Student: Which surface does this antibody Fv cover on its target, the ferrous iron transporter FeoA-like domain-containing protein from Pseudomonadota?

Target: MGMTLEELARGQIARVIGFRSEDSGLEPKLREIGFAEDDEVEIVHFGPLMARPVCVRLNRTLIALRRNEAAAIEVSIG

Starting design: VH: QVQLVQSGAEVKKPGASVKVSCKAFGYTFTLHFIHWVRQAPGQGLEWVGWILIFAGMTNYAQKFQGRVTMTRDTSISTAYMELSRLRSDDTAVYYCARSEFDETYFDIWGQGTMVTVSS VL: DIQMTQSPSSVSASVGDRVTIACRASESISNYLNWYQQRPGKAPQLLIYAASNLASGVPSRFSGSGSGTDFTLTINSLQPEDFATYYCQQGYSEDYTFGGGTKLEIK

Tutor: It covers strands bearing target His45, Phe46, Val54, Cys55 and Leu62 to Ala64, the loop from Gly47 to Pro53, and Arg66. Numbering is sequential along each chain, including the antibody's. Every structure and binding outcome here is computed rather than measured.

Student: Light-chain Tyr32 in CDR-L1 rests against target Leu49. Does Tyr32Leu raise predicted binding?

Tutor: It doesn't; predicted binding is flat. Leucine makes no stable contact, so the ring's packing seems dispensable here. The starting design stays.

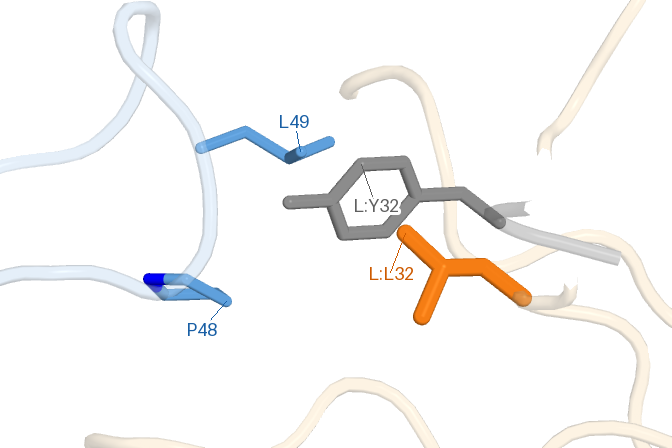
Light-chain Tyr32Leu, with the old side chain gray, the new one orange, and target Pro48 and Leu49 blue. Here and below, any dashes link polar atoms that lie close in one sampled model; the text follows the consensus of the predictions, so the two can differ.

Student: Heavy-chain Glu103 in CDR-H3 has a backbone hydrogen bond to target Arg52. Does Glu103Trp make a better or worse binder?

Tutor: A worse one, by prediction. The mutant cannot be placed reliably on the target, so contacts offer no explanation.

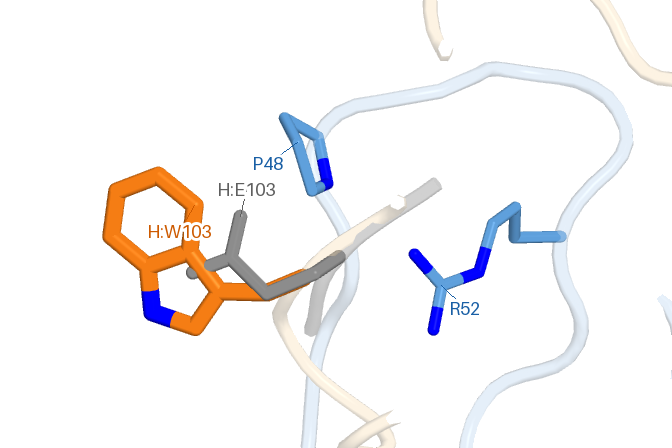
Heavy-chain Glu103Trp with target Pro48 and Arg52.

Student: How does predicted affinity change with heavy-chain Glu103Ser instead?

Tutor: It rises, making this the best design so far. The backbone bond survives, heavy-chain Trp50 gains contact with target Arg52, and heavy-chain Asp102 loses its salt bridge to target Arg10. With the backbone doing the bonding, a small side chain may fit more easily than glutamate or tryptophan.

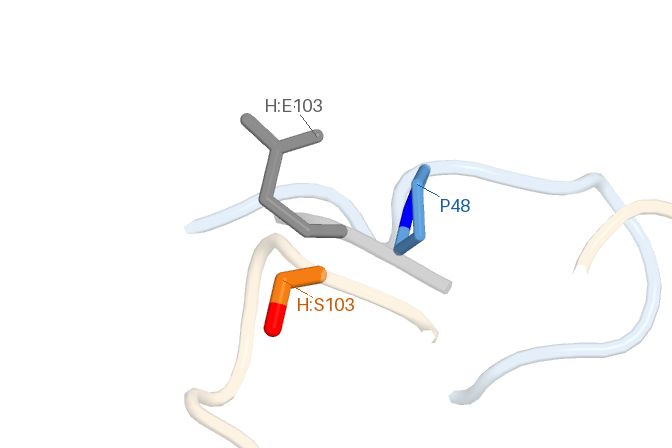
Heavy-chain Glu103Ser with target Pro48.

Student: Light-chain Glu94 in CDR-L3 now lies against target Ala51 and Arg52. Say whether Glu94Asp raises binding.

Tutor: It doesn't; modelled binding is about level, and glutamate stays. The shorter aspartate only grazes both residues, suggesting that this packing matters little.

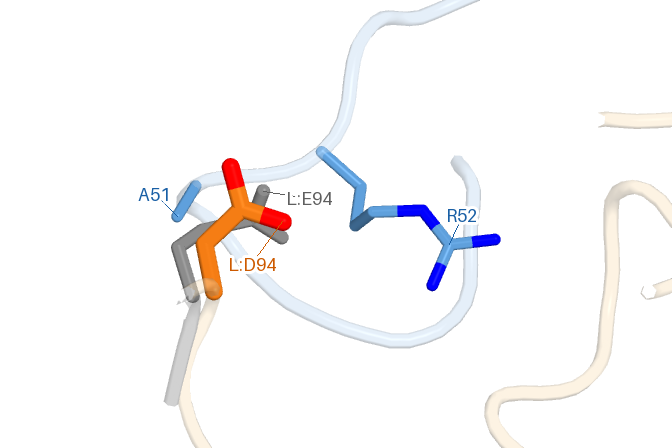
Light-chain Glu94Asp with target Ala51 and Arg52.

Student: Heavy-chain Phe33 in CDR-H1 touches target Arg52 and Pro53. Is Phe33Tyr better or worse?

Tutor: It is a better predicted binder and is carried forward. Tyrosine keeps only Pro53. Target Arg52 trades backbone hydrogen bonds with heavy-chain Phe101 and Ser103 for one with light-chain Gly91. Heavy-chain Ala55 gains packing against target Ala64, as does light-chain Tyr92 against target Leu49. The benefit may come from this wider resettling.

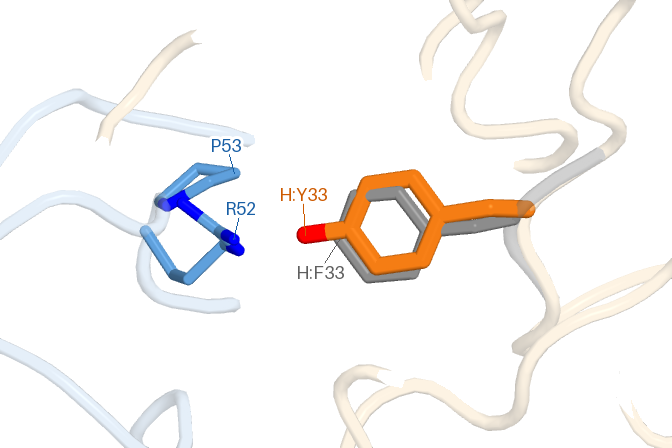
Heavy-chain Phe33Tyr with target Arg52 and Pro53.

Student: Heavy-chain Trp50 in CDR-H2 leans on target Pro53. Describe the effect of Trp50Thr.

Tutor: Predicted affinity holds steady, so tryptophan stays. Threonine has no lasting contact, and heavy-chain Tyr33 and Leu52 also leave Pro53. New light-chain hydrogen bonds to target Pro48 and Arg52 may compensate.

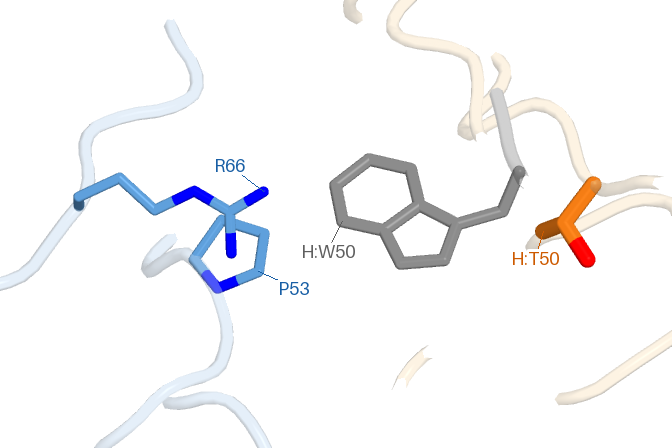
Heavy-chain Trp50Thr with target Pro53 and Arg66.

Student: Heavy-chain Asp102 in CDR-H3 touches target His45. Does Asp102Glu strengthen binding?

Tutor: No, computed binding is flat, and the substitution is not kept. Glutamate forms a salt bridge to target Arg10 and a hydrogen bond to His45, but the cost of shedding water may cancel their benefit.

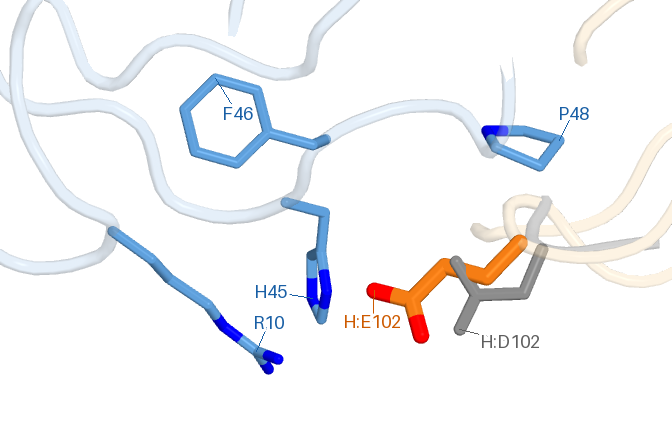
Heavy-chain Asp102Glu with target Arg10 and His45.

Student: Heavy-chain Phe54 in CDR-H2 covers target Cys55, Leu62, Ile63 and Ala64. Does Phe54Ile give a better or worse binder?

Tutor: A worse one, the model predicts. Isoleucine reaches only Leu62, and light-chain Glu94 loses a salt bridge to target Arg66. The smaller, branched side chain probably cannot span this hydrophobic patch as a flat ring does.

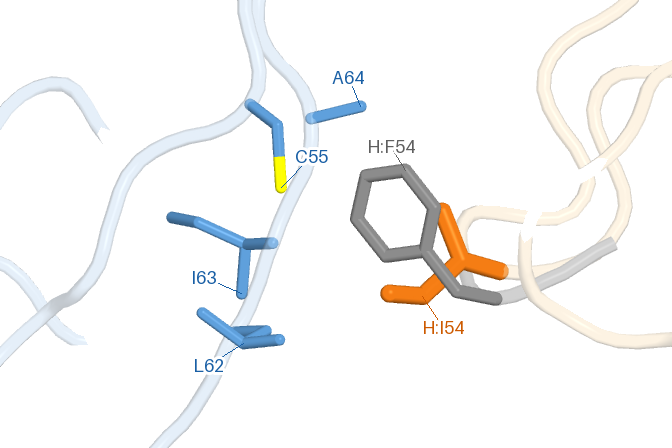
Heavy-chain Phe54Ile with target Cys55 and Leu62 to Ala64.

Student: Heavy-chain Phe101 in CDR-H3 sits against target His45, Phe46, Val54 and Cys55. What does Phe101Tyr do to affinity?

Tutor: Predicted affinity falls sharply. Tyrosine touches target His45, Gly47 and Cys55 and hydrogen-bonds to the backbone of Pro53 and Cys55, but loses Phe46 and Val54. Accommodating the hydroxyl seems to shift the ring from its nonpolar seat.

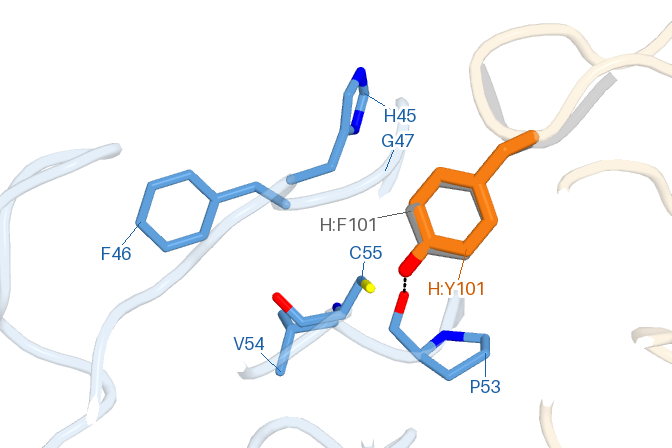
Heavy-chain Phe101Tyr with target His45 to Gly47 and Pro53 to Cys55.

Student: Back at heavy-chain Phe54, on the patch around target Leu62, does Phe54Trp raise binding?

Tutor: It doesn't; it greatly lowers predicted binding. Tryptophan touches the same residues, but heavy-chain Tyr33 and Leu52 lose target Pro53, and heavy-chain Ala55 loses target Ala64. The larger ring may prop its neighbours away from the surface.

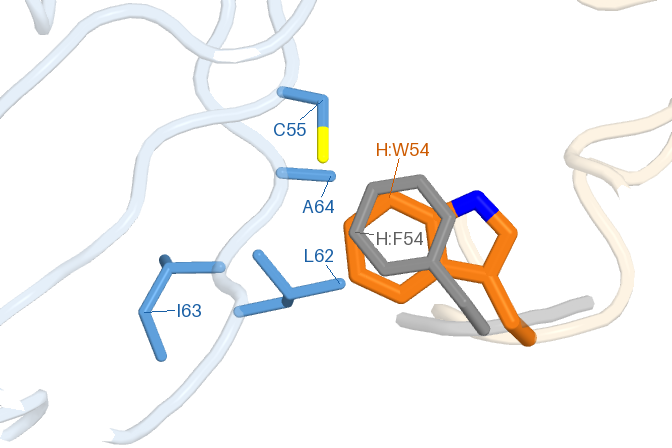
Heavy-chain Phe54Trp with target Cys55 and Leu62 to Ala64.

Student: Heavy-chain Tyr33 rests on target Pro53. Is the Tyr33Asn mutant better or worse?

Tutor: It is predicted to bind far worse. No dependable structure emerges, so a need for an aromatic ring here is only an inference.

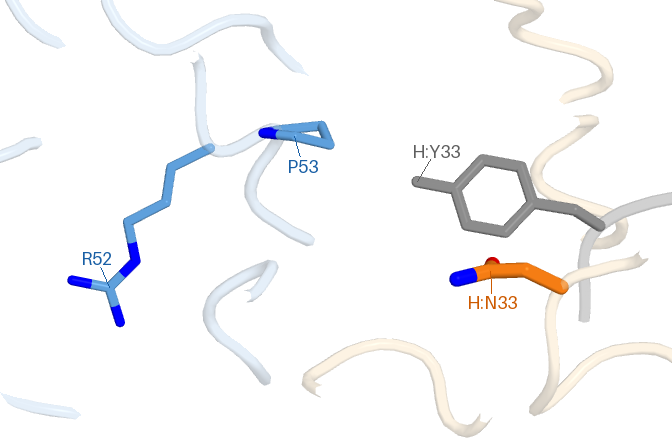
Heavy-chain Tyr33Asn with target Arg52 and Pro53.

Student: In the best design so far, light-chain Glu94 forms a salt bridge with target Arg66. Describe the change with Glu94Lys.

Tutor: Predicted affinity falls. Lysine loses the bridge and merely brushes target Ala51. A positive charge probably suits this arginine-bearing surface poorly.

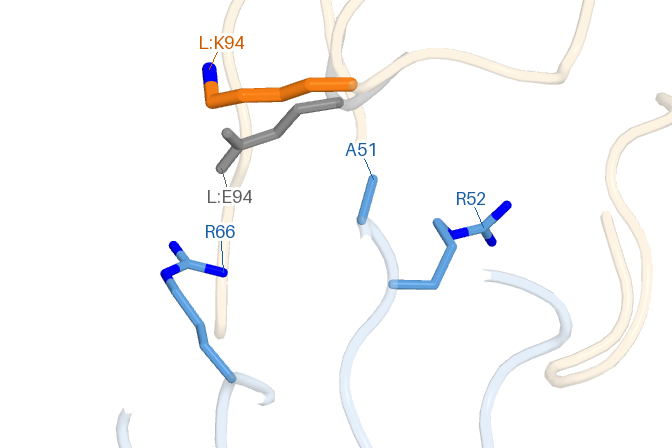
Light-chain Glu94Lys with target Ala51, Arg52 and Arg66.

Student: Heavy-chain Phe101Ser removes the ring lying against target His45, Phe46, Val54 and Cys55. Does it raise binding?

Tutor: No, predicted binding drops steeply. The mutant's placement is uncertain, but serine is presumably too small and polar to replace that packing.

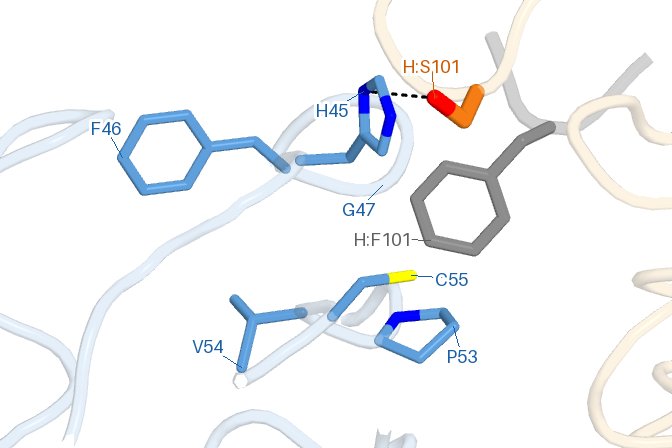
Heavy-chain Phe101Ser with target His45, Phe46, Val54 and Cys55.

Student: Light-chain Glu94Ser puts a neutral residue in place of target Arg66's partner. Better or worse?

Tutor: A worse predicted binder. Serine holds no steady contact, and light-chain Gly91 and Ser93 lose backbone bonds to target Arg52, although heavy-chain Tyr33 gains a hydrogen bond to it. Negative charge seems useful here, consistent with aspartate being tolerated earlier.

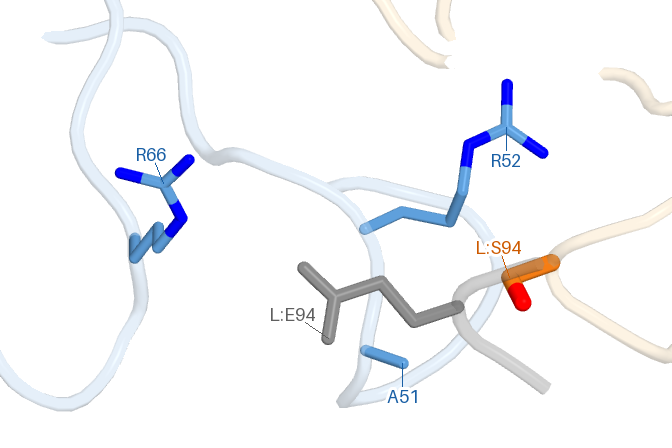
Light-chain Glu94Ser with target Ala51, Arg52 and Arg66.

Student: Heavy-chain Asp102 still touches target His45. How does affinity respond to Asp102Trp?

Tutor: Predicted affinity rises, giving a new best design so far. Tryptophan also lies against His45, perhaps offering it a broader surface than either acid. Heavy-chain Leu31 gains target Cys55, and light-chain Tyr32 hydrogen-bonds to the backbone of target Pro48. Target Pro53 gains heavy-chain Phe101 while losing heavy-chain Tyr33 and Trp50, so repacking may contribute too.

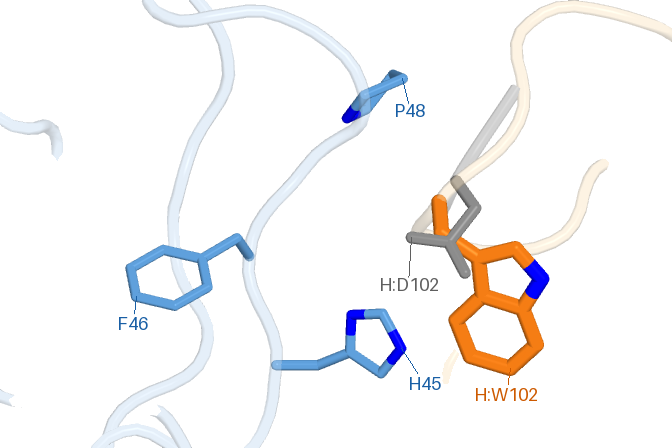
Heavy-chain Asp102Trp with target His45, Phe46 and Pro48.

Student: Heavy-chain Met57 in CDR-H2 contacts target Pro53. Say whether Met57Ile raises binding.

Tutor: It doesn't; expected binding is much weaker. Isoleucine only skims target Ala64, and heavy-chain Leu52 loses Pro53 as well. Methionine's flexible, unbranched chain probably reaches where isoleucine cannot.

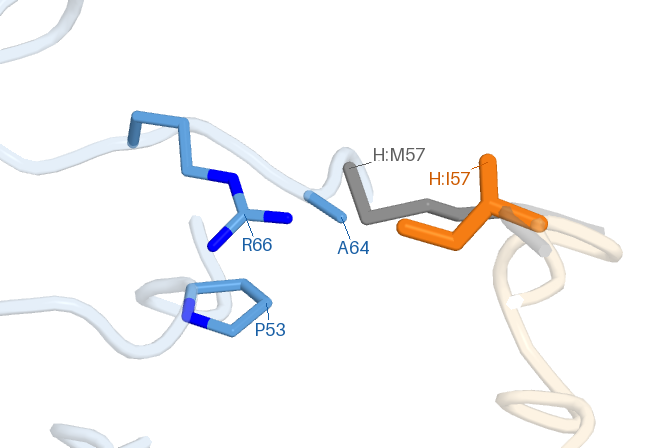
Heavy-chain Met57Ile with target Pro53, Ala64 and Arg66.

Student: Heavy-chain Phe101 now spans target His45 to Gly47 and Pro53 to Cys55. Does Phe101Ile make a better or worse binder?

Tutor: A far worse one, by prediction. Isoleucine makes only glancing contact with target His45, Arg52 and Cys55, and light-chain Tyr92 loses its backbone bond to that arginine. Hydrophobicity without the ring's shape appears insufficient.

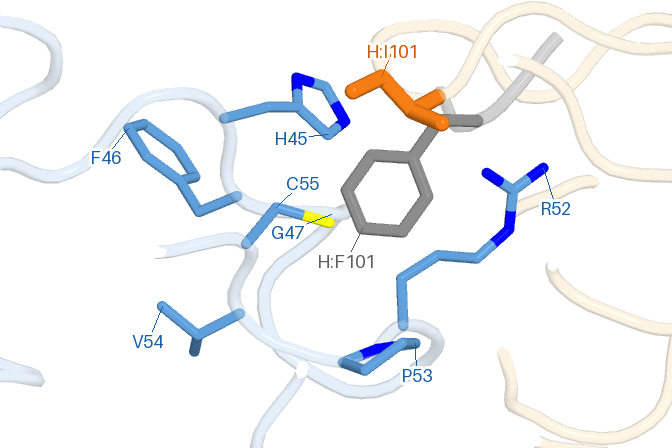
Heavy-chain Phe101Ile with target His45, Arg52 and Cys55.

Student: Which design is best overall?

Tutor: The one with heavy-chain Phe33Tyr/Asp102Trp/Glu103Ser, predicted to bind far better than the start, with a confidently modelled interface.

Its sequence: VH: QVQLVQSGAEVKKPGASVKVSCKAFGYTFTLHYIHWVRQAPGQGLEWVGWILIFAGMTNYAQKFQGRVTMTRDTSISTAYMELSRLRSDDTAVYYCARSEFWSTYFDIWGQGTMVTVSS VL: DIQMTQSPSSVSASVGDRVTIACRASESISNYLNWYQQRPGKAPQLLIYAASNLASGVPSRFSGSGSGTDFTLTINSLQPEDFATYYCQQGYSEDYTFGGGTKLEIK

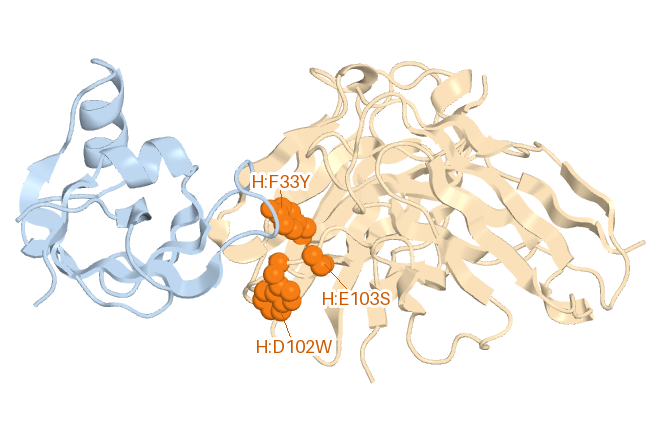
The final complex, with the target pale blue, the binder pale orange, and side chains that differ from the start as orange spheres.

Student: What does this target want from a binder?

Tutor: The predictions favor closely fitted nonpolar packing: heavy-chain Phe101 against target Phe46, Val54 and their neighbours, heavy-chain Phe54 across target Cys55 and Leu62 to Ala64, and flexible heavy-chain Met57 on target Pro53. Around these, they favor tryptophan at heavy-chain 102, a small serine at 103, and tyrosine at 33, although that tyrosine ends up without a steady target contact.

On the polar side, they favor an acid at light-chain 94 facing target Arg66. Target Arg52 is held by hydrogen bonds from light-chain Tyr96 and the backbone of light-chain Gly91 to Ser93. Light-chain 32 and heavy-chain 50 each tolerate the smaller residue tried.

The predictions argue against resizing either phenylalanine, and against isoleucine at heavy-chain 57, asparagine at 33 or bulk at 103. They also disfavor a hydroxyl on heavy-chain Phe101, where added hydrogen bonds do not appear to repay lost packing.